# Shaping a minibinder for the sigma-54 factor RpoN

The target, RNA polymerase sigma-54 factor RpoN from a Gammaproteobacteria bacterium: MFGHYGKSRQFKYDLESVWNRLYRVSYSLCHDAHLAADLVQSTVEAALVNKHTITDFTSLERWLFKVLVNRWRDHCRTRKYHTNVDDEINLAQLDTPDTNNELNETVMHIHTAMSKLREEHREVLSLIAVEGFSYNQVANILDLPIGTVMSRLYRSRKHLRQHLSNSESLPKQSGSNVRSIK

The starting 67-residue minibinder: MESLKKFLKALKDFFIVILDLFQFKQRRKRRRKLFGKFFDDEDEEKEEKLEKKLKKVIKNLLRFLFE

Predicted starting complex, target first:
Amino acid sequence: MFGHYGKSRQFKYDLESVWNRLYRVSYSLCHDAHLAADLVQSTVEAALVNKHTITDFTSLERWLFKVLVNRWRDHCRTRKYHTNVDDEINLAQLDTPDTNNELNETVMHIHTAMSKLREEHREVLSLIAVEGFSYNQVANILDLPIGTVMSRLYRSRKHLRQHLSNSESLPKQSGSNVRSIK
Amino acid sequence: MESLKKFLKALKDFFIVILDLFQFKQRRKRRRKLFGKFFDDEDEEKEEKLEKKLKKVIKNLLRFLFE
């Protein structure tokens, strides 16, 4: 029974059909178009090597996104070990499209705020928001209790709000006459 | 739940537009290298449309993030 799906024409069509979905999630995780493409390529290559264990589209989908997240986690561990950049995000290394100056500044602040999220929060946020998986599907992909998925999602939004509130580029919401110079 | 769903949709729309704009700018660089300024007027118009769309999705994202 195993291996029939992995040898079928349907397997190849299904794999091609998820490529853009994998790329969107990968980009939302790493904010680097080249790294995102590399992670997707590595993930798809792994599926071709392990196709004999994949039995249907639902299994392929879960497997692909699980591998993608694991490959991103491996990258983050290697980056931390070699670069020591947890407290210093190099904005020049974030890959965003070049737009007008004001728009570029806002996009860079959003990307920076997303990059400051803890990895486990960014994973849940990316799978649910960007790809649209259900809470149960994300729980299965990440091997987490559904309650943990939900709490991470709520905390992701809270932390993103906090990071963006600390930015000088956002309008001050208080009507105070006293402003911080710095 | 309703506020969270609006935030999640706004974030999705932001990433879709960002990726569209990135792919467009890469294509524009390639066309400039191969054809010079031949496509500039067409590409400038489309880029302005995408930037206007990006501004709109950012406004929605910030609105639903701080709601």

The binder's first helix lies against target Leu125, Ala129 and Val130 and extends toward Tyr27 and the loop around Pro97. Its second helix follows target Leu103, Thr106 and Ile110, ending beside Arg157, Arg161 and Leu164.

All structures and binding effects here are inferred by computation, not observed in experiments. Each mutant is built from and compared with the baseline, the best design so far. Mutated residues always belong to the binder, and the residues they touch to the target.

## Hydrophobic faces around target Ile110

What does I58V+L65I do, given that Ile58 rests on target Thr106 and Ile110, and Leu65 on Arg157, Leu160 and Arg161?

Predicted binding is about the same, and the starting design remains the baseline. Val58 shifts toward Leu103, while Ile65 reaches Leu164 and keeps a backbone hydrogen bond to Arg161. These similar hydrophobic side chains seem to find comparable packing.

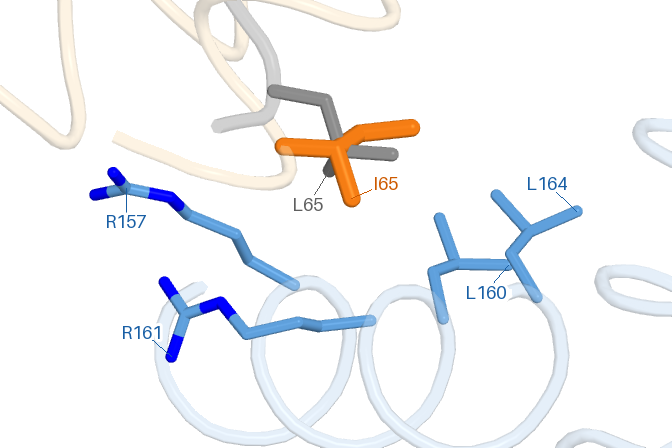
L65I beside target Arg157, Leu160, Arg161 and Leu164, with the old side chain gray, the new one orange and target residues blue. The close-ups each come from a single predicted structure, whose polar contacts are dashed; only those that persist from model to model count as bonds in the text.

How does I58L+L65A fare at the same positions?

Computed binding goes down. Leu58 meets Leu103, Thr106 and Val107 but leaves Ile110, and Ala65 keeps only the backbone bond. Alanine may be too short to fill its site, although either mutation could contribute.

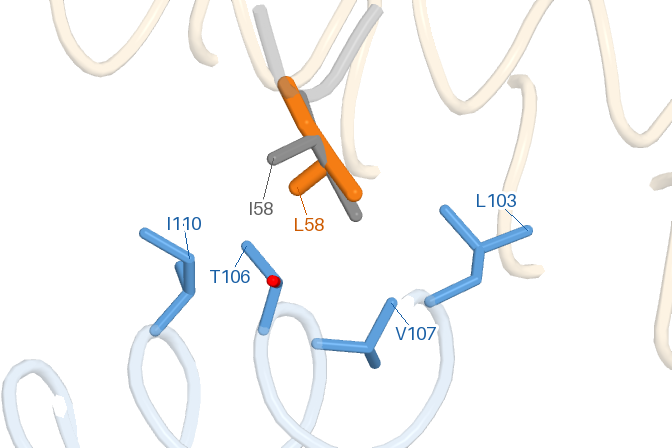
I58L with target Leu103, Thr106, Val107 and Ile110.

Phe14 lies against target Ile110 and His111, while Glu47 grazes Asp98. What follows from F14Q+E47Q?

The result is a predicted loss. Gln14 hydrogen-bonds to His111 but gives up the ring's packing, and Gln47 remains peripheral. A polar contact probably cannot replace the covering of Ile110.

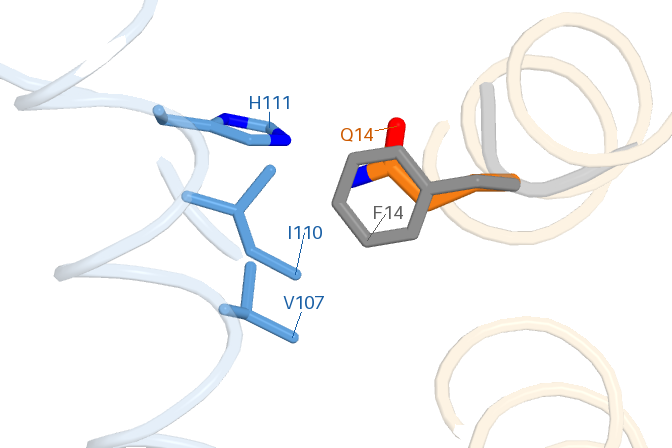
F14Q with target Val107, Ile110 and His111.

Phe22 sits on target Ala33, Thr96 and Pro97, while Leu62 only brushes Leu164. What does F22N+L62Y bring?

It brings a predicted gain, and both mutations enter the baseline. Tyr62 spans Ile110, Leu164 and Leu170, whereas Asn22 merely grazes Tyr27. The new ring's nonpolar packing plausibly outweighs the lost loop contacts, though the mutations are not tested separately.

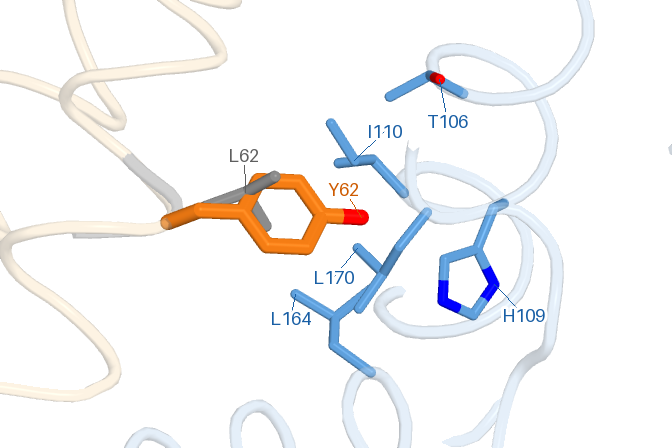
L62Y among target Thr106, His109, Ile110, Leu164 and Leu170.

What about L11N+L61K, where Leu11 touches target Leu125 and Ala129, and Leu61 touches Ile110?

Predicted binding is far weaker. The mutant cannot be placed reliably, so its contacts are unknown. Burying an amide or a charge against these nonpolar surfaces would probably be costly.

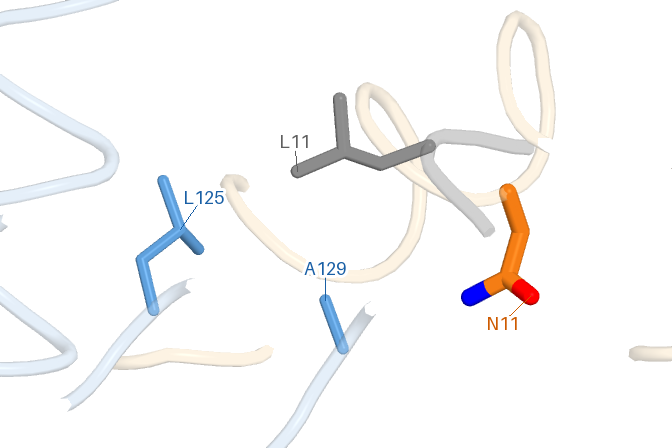
L11N overlaid on the baseline's pose, with target Leu125 and Ala129.

Leu8 nestles against target Ile128, Ala129 and Leu153, and Ile58 against Thr106 and Ile110. How does L8G+I58K compare?

The predicted loss is large, again without a trustworthy bound arrangement. Glycine removes a side chain and tends to loosen helices, while lysine brings charge to a mostly nonpolar patch. Either could be responsible.

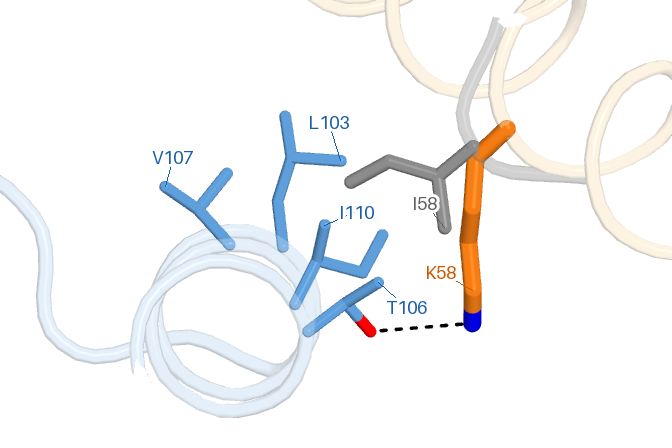
I58K with target Leu103, Thr106, Val107 and Ile110.

## The second helix and its neighbors

Leu54 contacts target Leu103, and Leu61 contacts Ile110. What happens with L54K+L61M?

Computed binding goes down sharply. Both new residues keep those partners, and Lys54 adds a hydrogen bond to Asn104. However, binder Ile58 leaves Ile110, binder Phe7 leaves Leu125, and binder Glu51 nears the like-charged Asp98, suggesting a broadly disturbed fit.

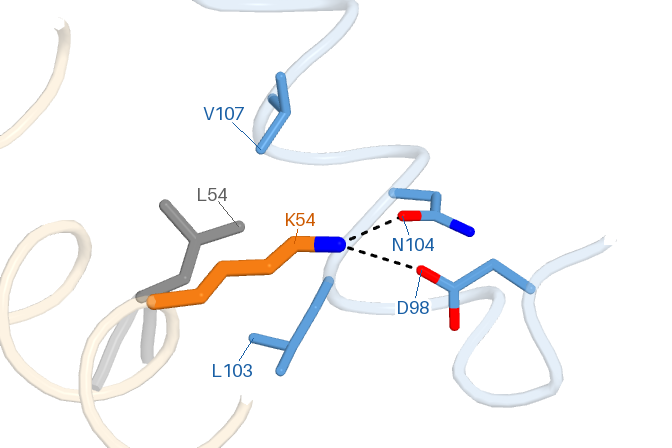
L54K near target Asp98, Leu103, Asn104 and Val107.

Tyr62 covers target Ile110, Leu164 and Leu170, while Phe64 hydrogen-bonds to Arg157 through its backbone. What does Y62L+F64L do?

Predicted binding is weaker. Leu64 retains the backbone bond, but Leu62 only skims Thr106 and Leu164. This fits a useful role for the tyrosine ring, without excluding a cost from F64L.

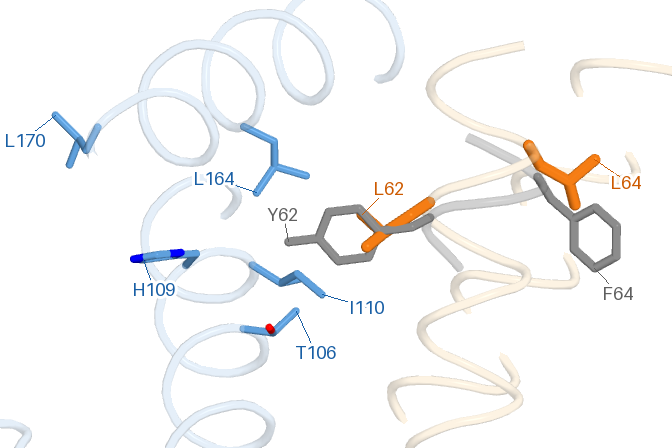
Y62L+F64L with target Thr106, His109, Ile110, Leu164 and Leu170.

How does N22Q+E51Q fare, when Asn22 scarcely reaches target Tyr27 and Glu51 leans on Leu103?

Computed binding holds roughly steady, and the baseline is retained. Gln22 hydrogen-bonds to Tyr27, and Gln51 adds contact with Thr99. Such polar groups may gain little over interacting with water.

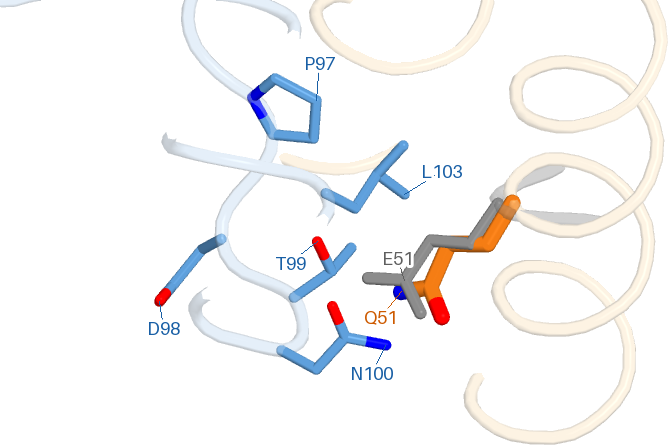
E51Q beside target Pro97, Asp98, Thr99, Asn100 and Leu103.

Leu61 meets target Ile110, and Phe66 lies along Arg161, Leu164 and Ser165. What comes of L61R+F66Y?

A large predicted loss follows, with no dependable model of the complex. As with lysine, a charge at position 61 probably suits Ile110 poorly, but the tyrosine's share is unknown.

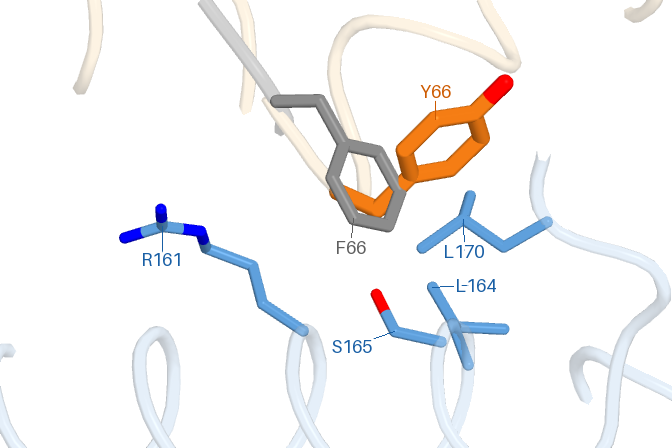
F66Y with target Arg161, Leu164, Ser165 and Leu170.

What is the effect of L19F+L54Q, given that Leu19 touches target Tyr23, Arg24 and Tyr27, and Leu54 touches Leu103?

Computed binding goes down. Phe19 keeps Arg24 and Tyr27 but loses Tyr23, and Gln54 lies against Leu103 and Val107. The ring may fit less well, or the amide may be poorly satisfied among nonpolar neighbors.

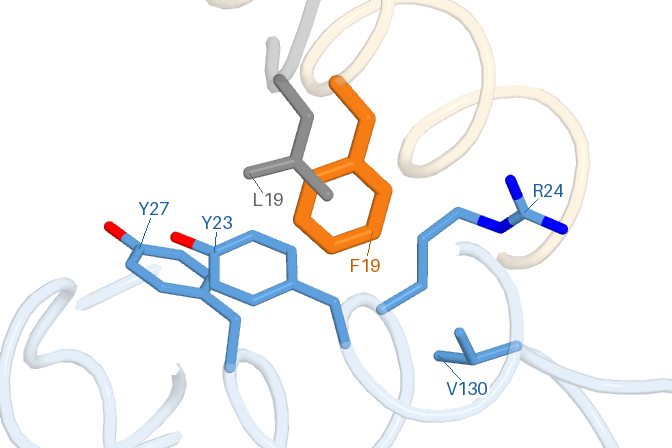
L19F with target Tyr23, Arg24, Tyr27 and Val130.

## The binder's tail and target Leu164

Ile18 rests on target Val107, and Phe66 on Arg161, Leu164 and Ser165. How does I18V+F66W turn out?

This mutant shows a predicted loss. Val18 keeps Val107 and adds Tyr27, but Trp66 holds only Arg161. Tryptophan may be too bulky to lie where phenylalanine does.

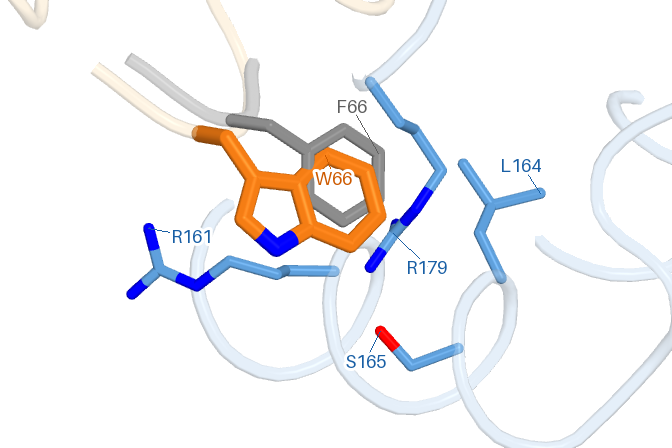
F66W near target Arg161, Leu164, Ser165 and Arg179.

Tyr62 bridges target Ile110, Leu164 and Leu170, while Glu67 has no consistent partner. What does Y62S+E67T change?

Predicted binding is much weaker. Ser62 retains only Leu170, and Thr67 just brushes Arg157. Position 67 may matter too, but the serine and leucine mutants both suggest that position 62 benefits from a large ring.

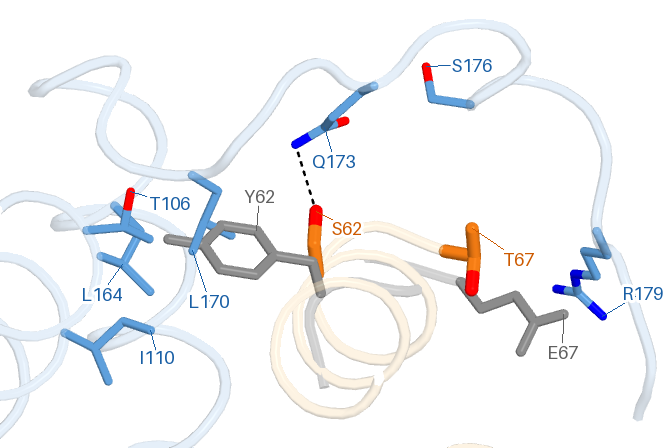
Y62S+E67T with target residues including Ile110, Leu164, Leu170 and Gln173.

## The first helix and the target's Pro97 loop

Ser3 hydrogen-bonds to target Arg157, and Phe14 covers Val107, Ile110 and His111. What happens with S3D+F14I?

Computed binding falls steeply. Asp3 hardly reaches Arg157 despite its opposite charge, and Ile14 only grazes Ile110. Binder Leu61 and Tyr62 also lose Ile110, so the Phe14 ring may help organize this cluster, although the lost hydrogen bond could also count.

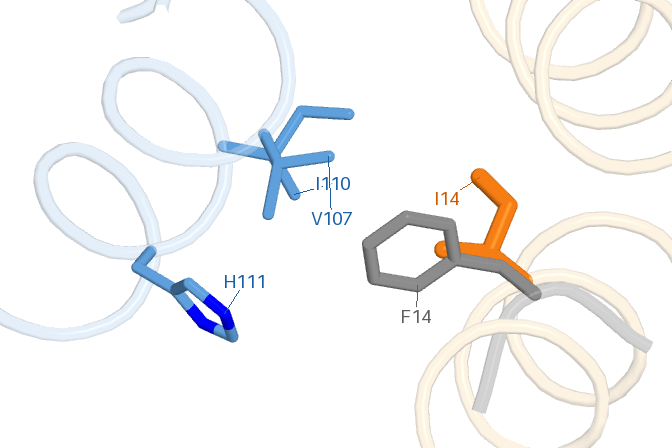
F14I with target Val107, Ile110 and His111.

How does K25L+F64L compare, when Lys25 skims target Thr96 and the Phe64 backbone bonds to Arg157?

Predicted binding is weaker. Leu25 settles against Thr96 and Leu64 keeps the bond, so the local contacts do not explain the result. Elsewhere, binder Lys12 trades Val130 for Ala129, and binder Ile16 loses Arg24.

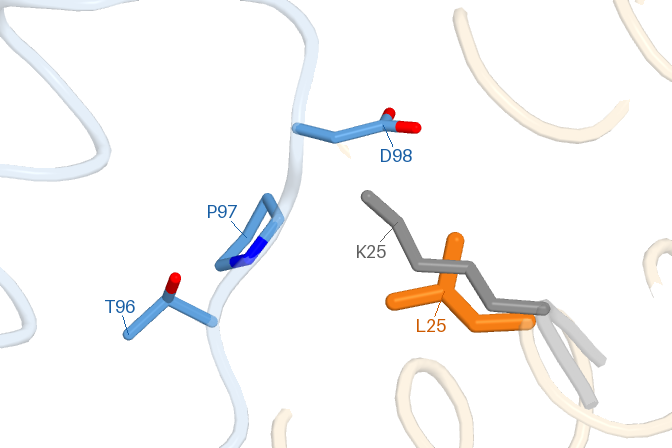
K25L beside target Thr96, Pro97 and Asp98.

Leu4 lightly touches target Tyr135, Leu153 and Arg157, while Phe15 sits among Arg24, Tyr27, Ser28, His31, Met114 and Val130. What does L4E+F15Y do?

Predicted binding is stronger, and both mutations join the baseline. Glu4 hydrogen-bonds to Tyr135, and Tyr15 keeps the ring's contacts while adding a hydrogen bond to His31. Either or both may help, probably by adding a polar partner at little cost in packing.

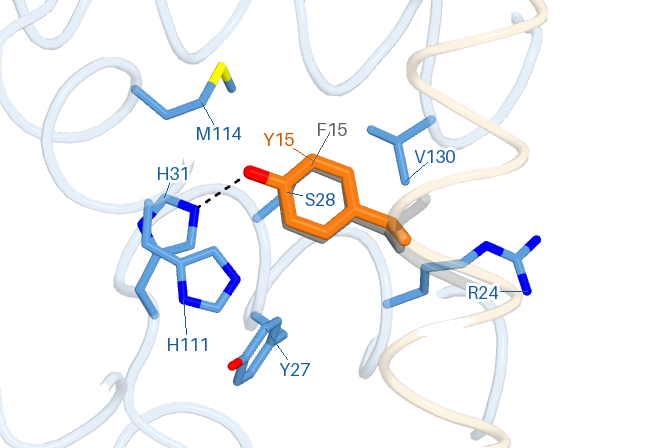
F15Y among target residues including Arg24, Tyr27, Ser28, His31, Met114 and Val130.

In this baseline, Ile18 touches target Val107 and Lys25 touches Pro97. What follows from I18V+K25Q?

Computed binding is essentially unchanged, and neither mutation is kept. Val18 moves to Pro97, while Gln25 contacts Pro97 and hydrogen-bonds to the Asp98 backbone. The contacts gained and lost may roughly balance.

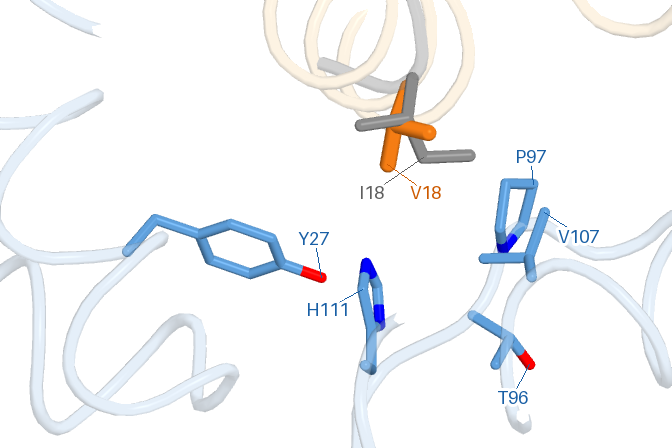
I18V with target Tyr27, Thr96, Pro97, Val107 and His111.

What about K25A+L54V, with Lys25 against target Pro97 and Leu54 against Leu103?

The outcome is a predicted loss. Ala25 touches Asp95 instead, and Val54 still meets Leu103. Valine's shorter reach and lower helix propensity could matter, but the contacts give no clear cause.

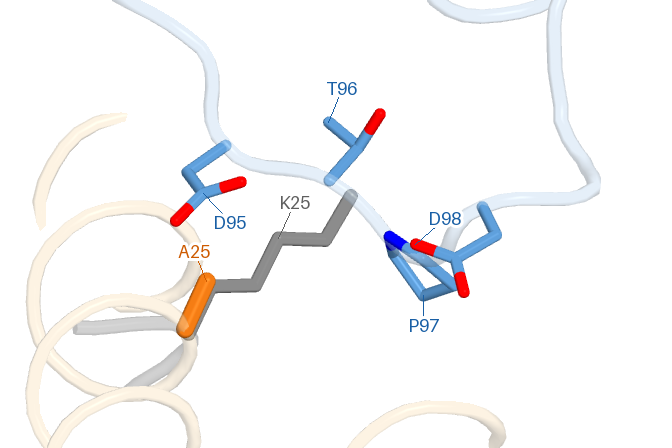
K25A near target Asp95, Thr96, Pro97 and Asp98.

## The whole interface

The best design carries L4E+F15Y+F22N+L62Y, and its predicted binding is far stronger than that of the start, with a confidently modelled interface.

Its sequence: MESEKKFLKALKDFYIVILDLNQFKQRRKRRRKLFGKFFDDEDEEKEEKLEKKLKKVIKNLYRFLFE

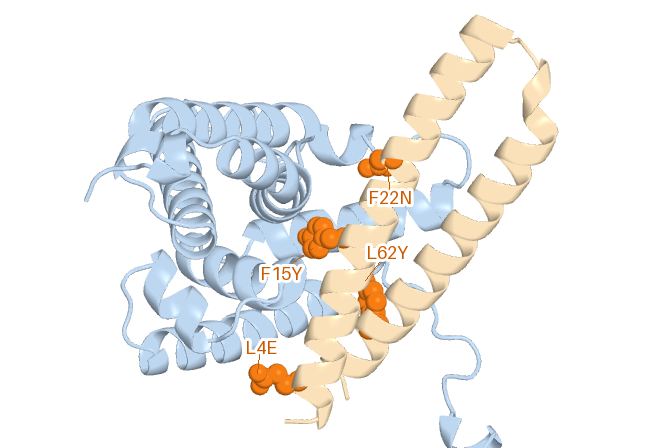
The final complex, with the target pale blue, the binder pale orange and side chains that differ from the start as orange spheres.

The predictions favor a broad hydrophobic face across both helices. Binder Phe7, Leu8 and Leu11 cover the region around target Leu125 and Ala129. Binder Phe14, Ile58, Leu61 and Tyr62 surround target Ile110, with aromatic rings preferred at 14 and 62. Leucines at binder positions 19 and 54, leucine or isoleucine at 65, and phenylalanine at 66 extend that face.

Polar groups appear most useful where they preserve packing, as with binder Tyr15 beside target His31 and binder Glu4 beside target Tyr135. Binder positions 18, 22 and 51 seem to tolerate conservative changes. Because the mutations come in pairs, these preferences remain inferences. The predictions argue against charges at binder positions 54, 58 and 61, small or polar replacements at 8, 11, 14 and 65, removing the ring at 62, and tryptophan at 66.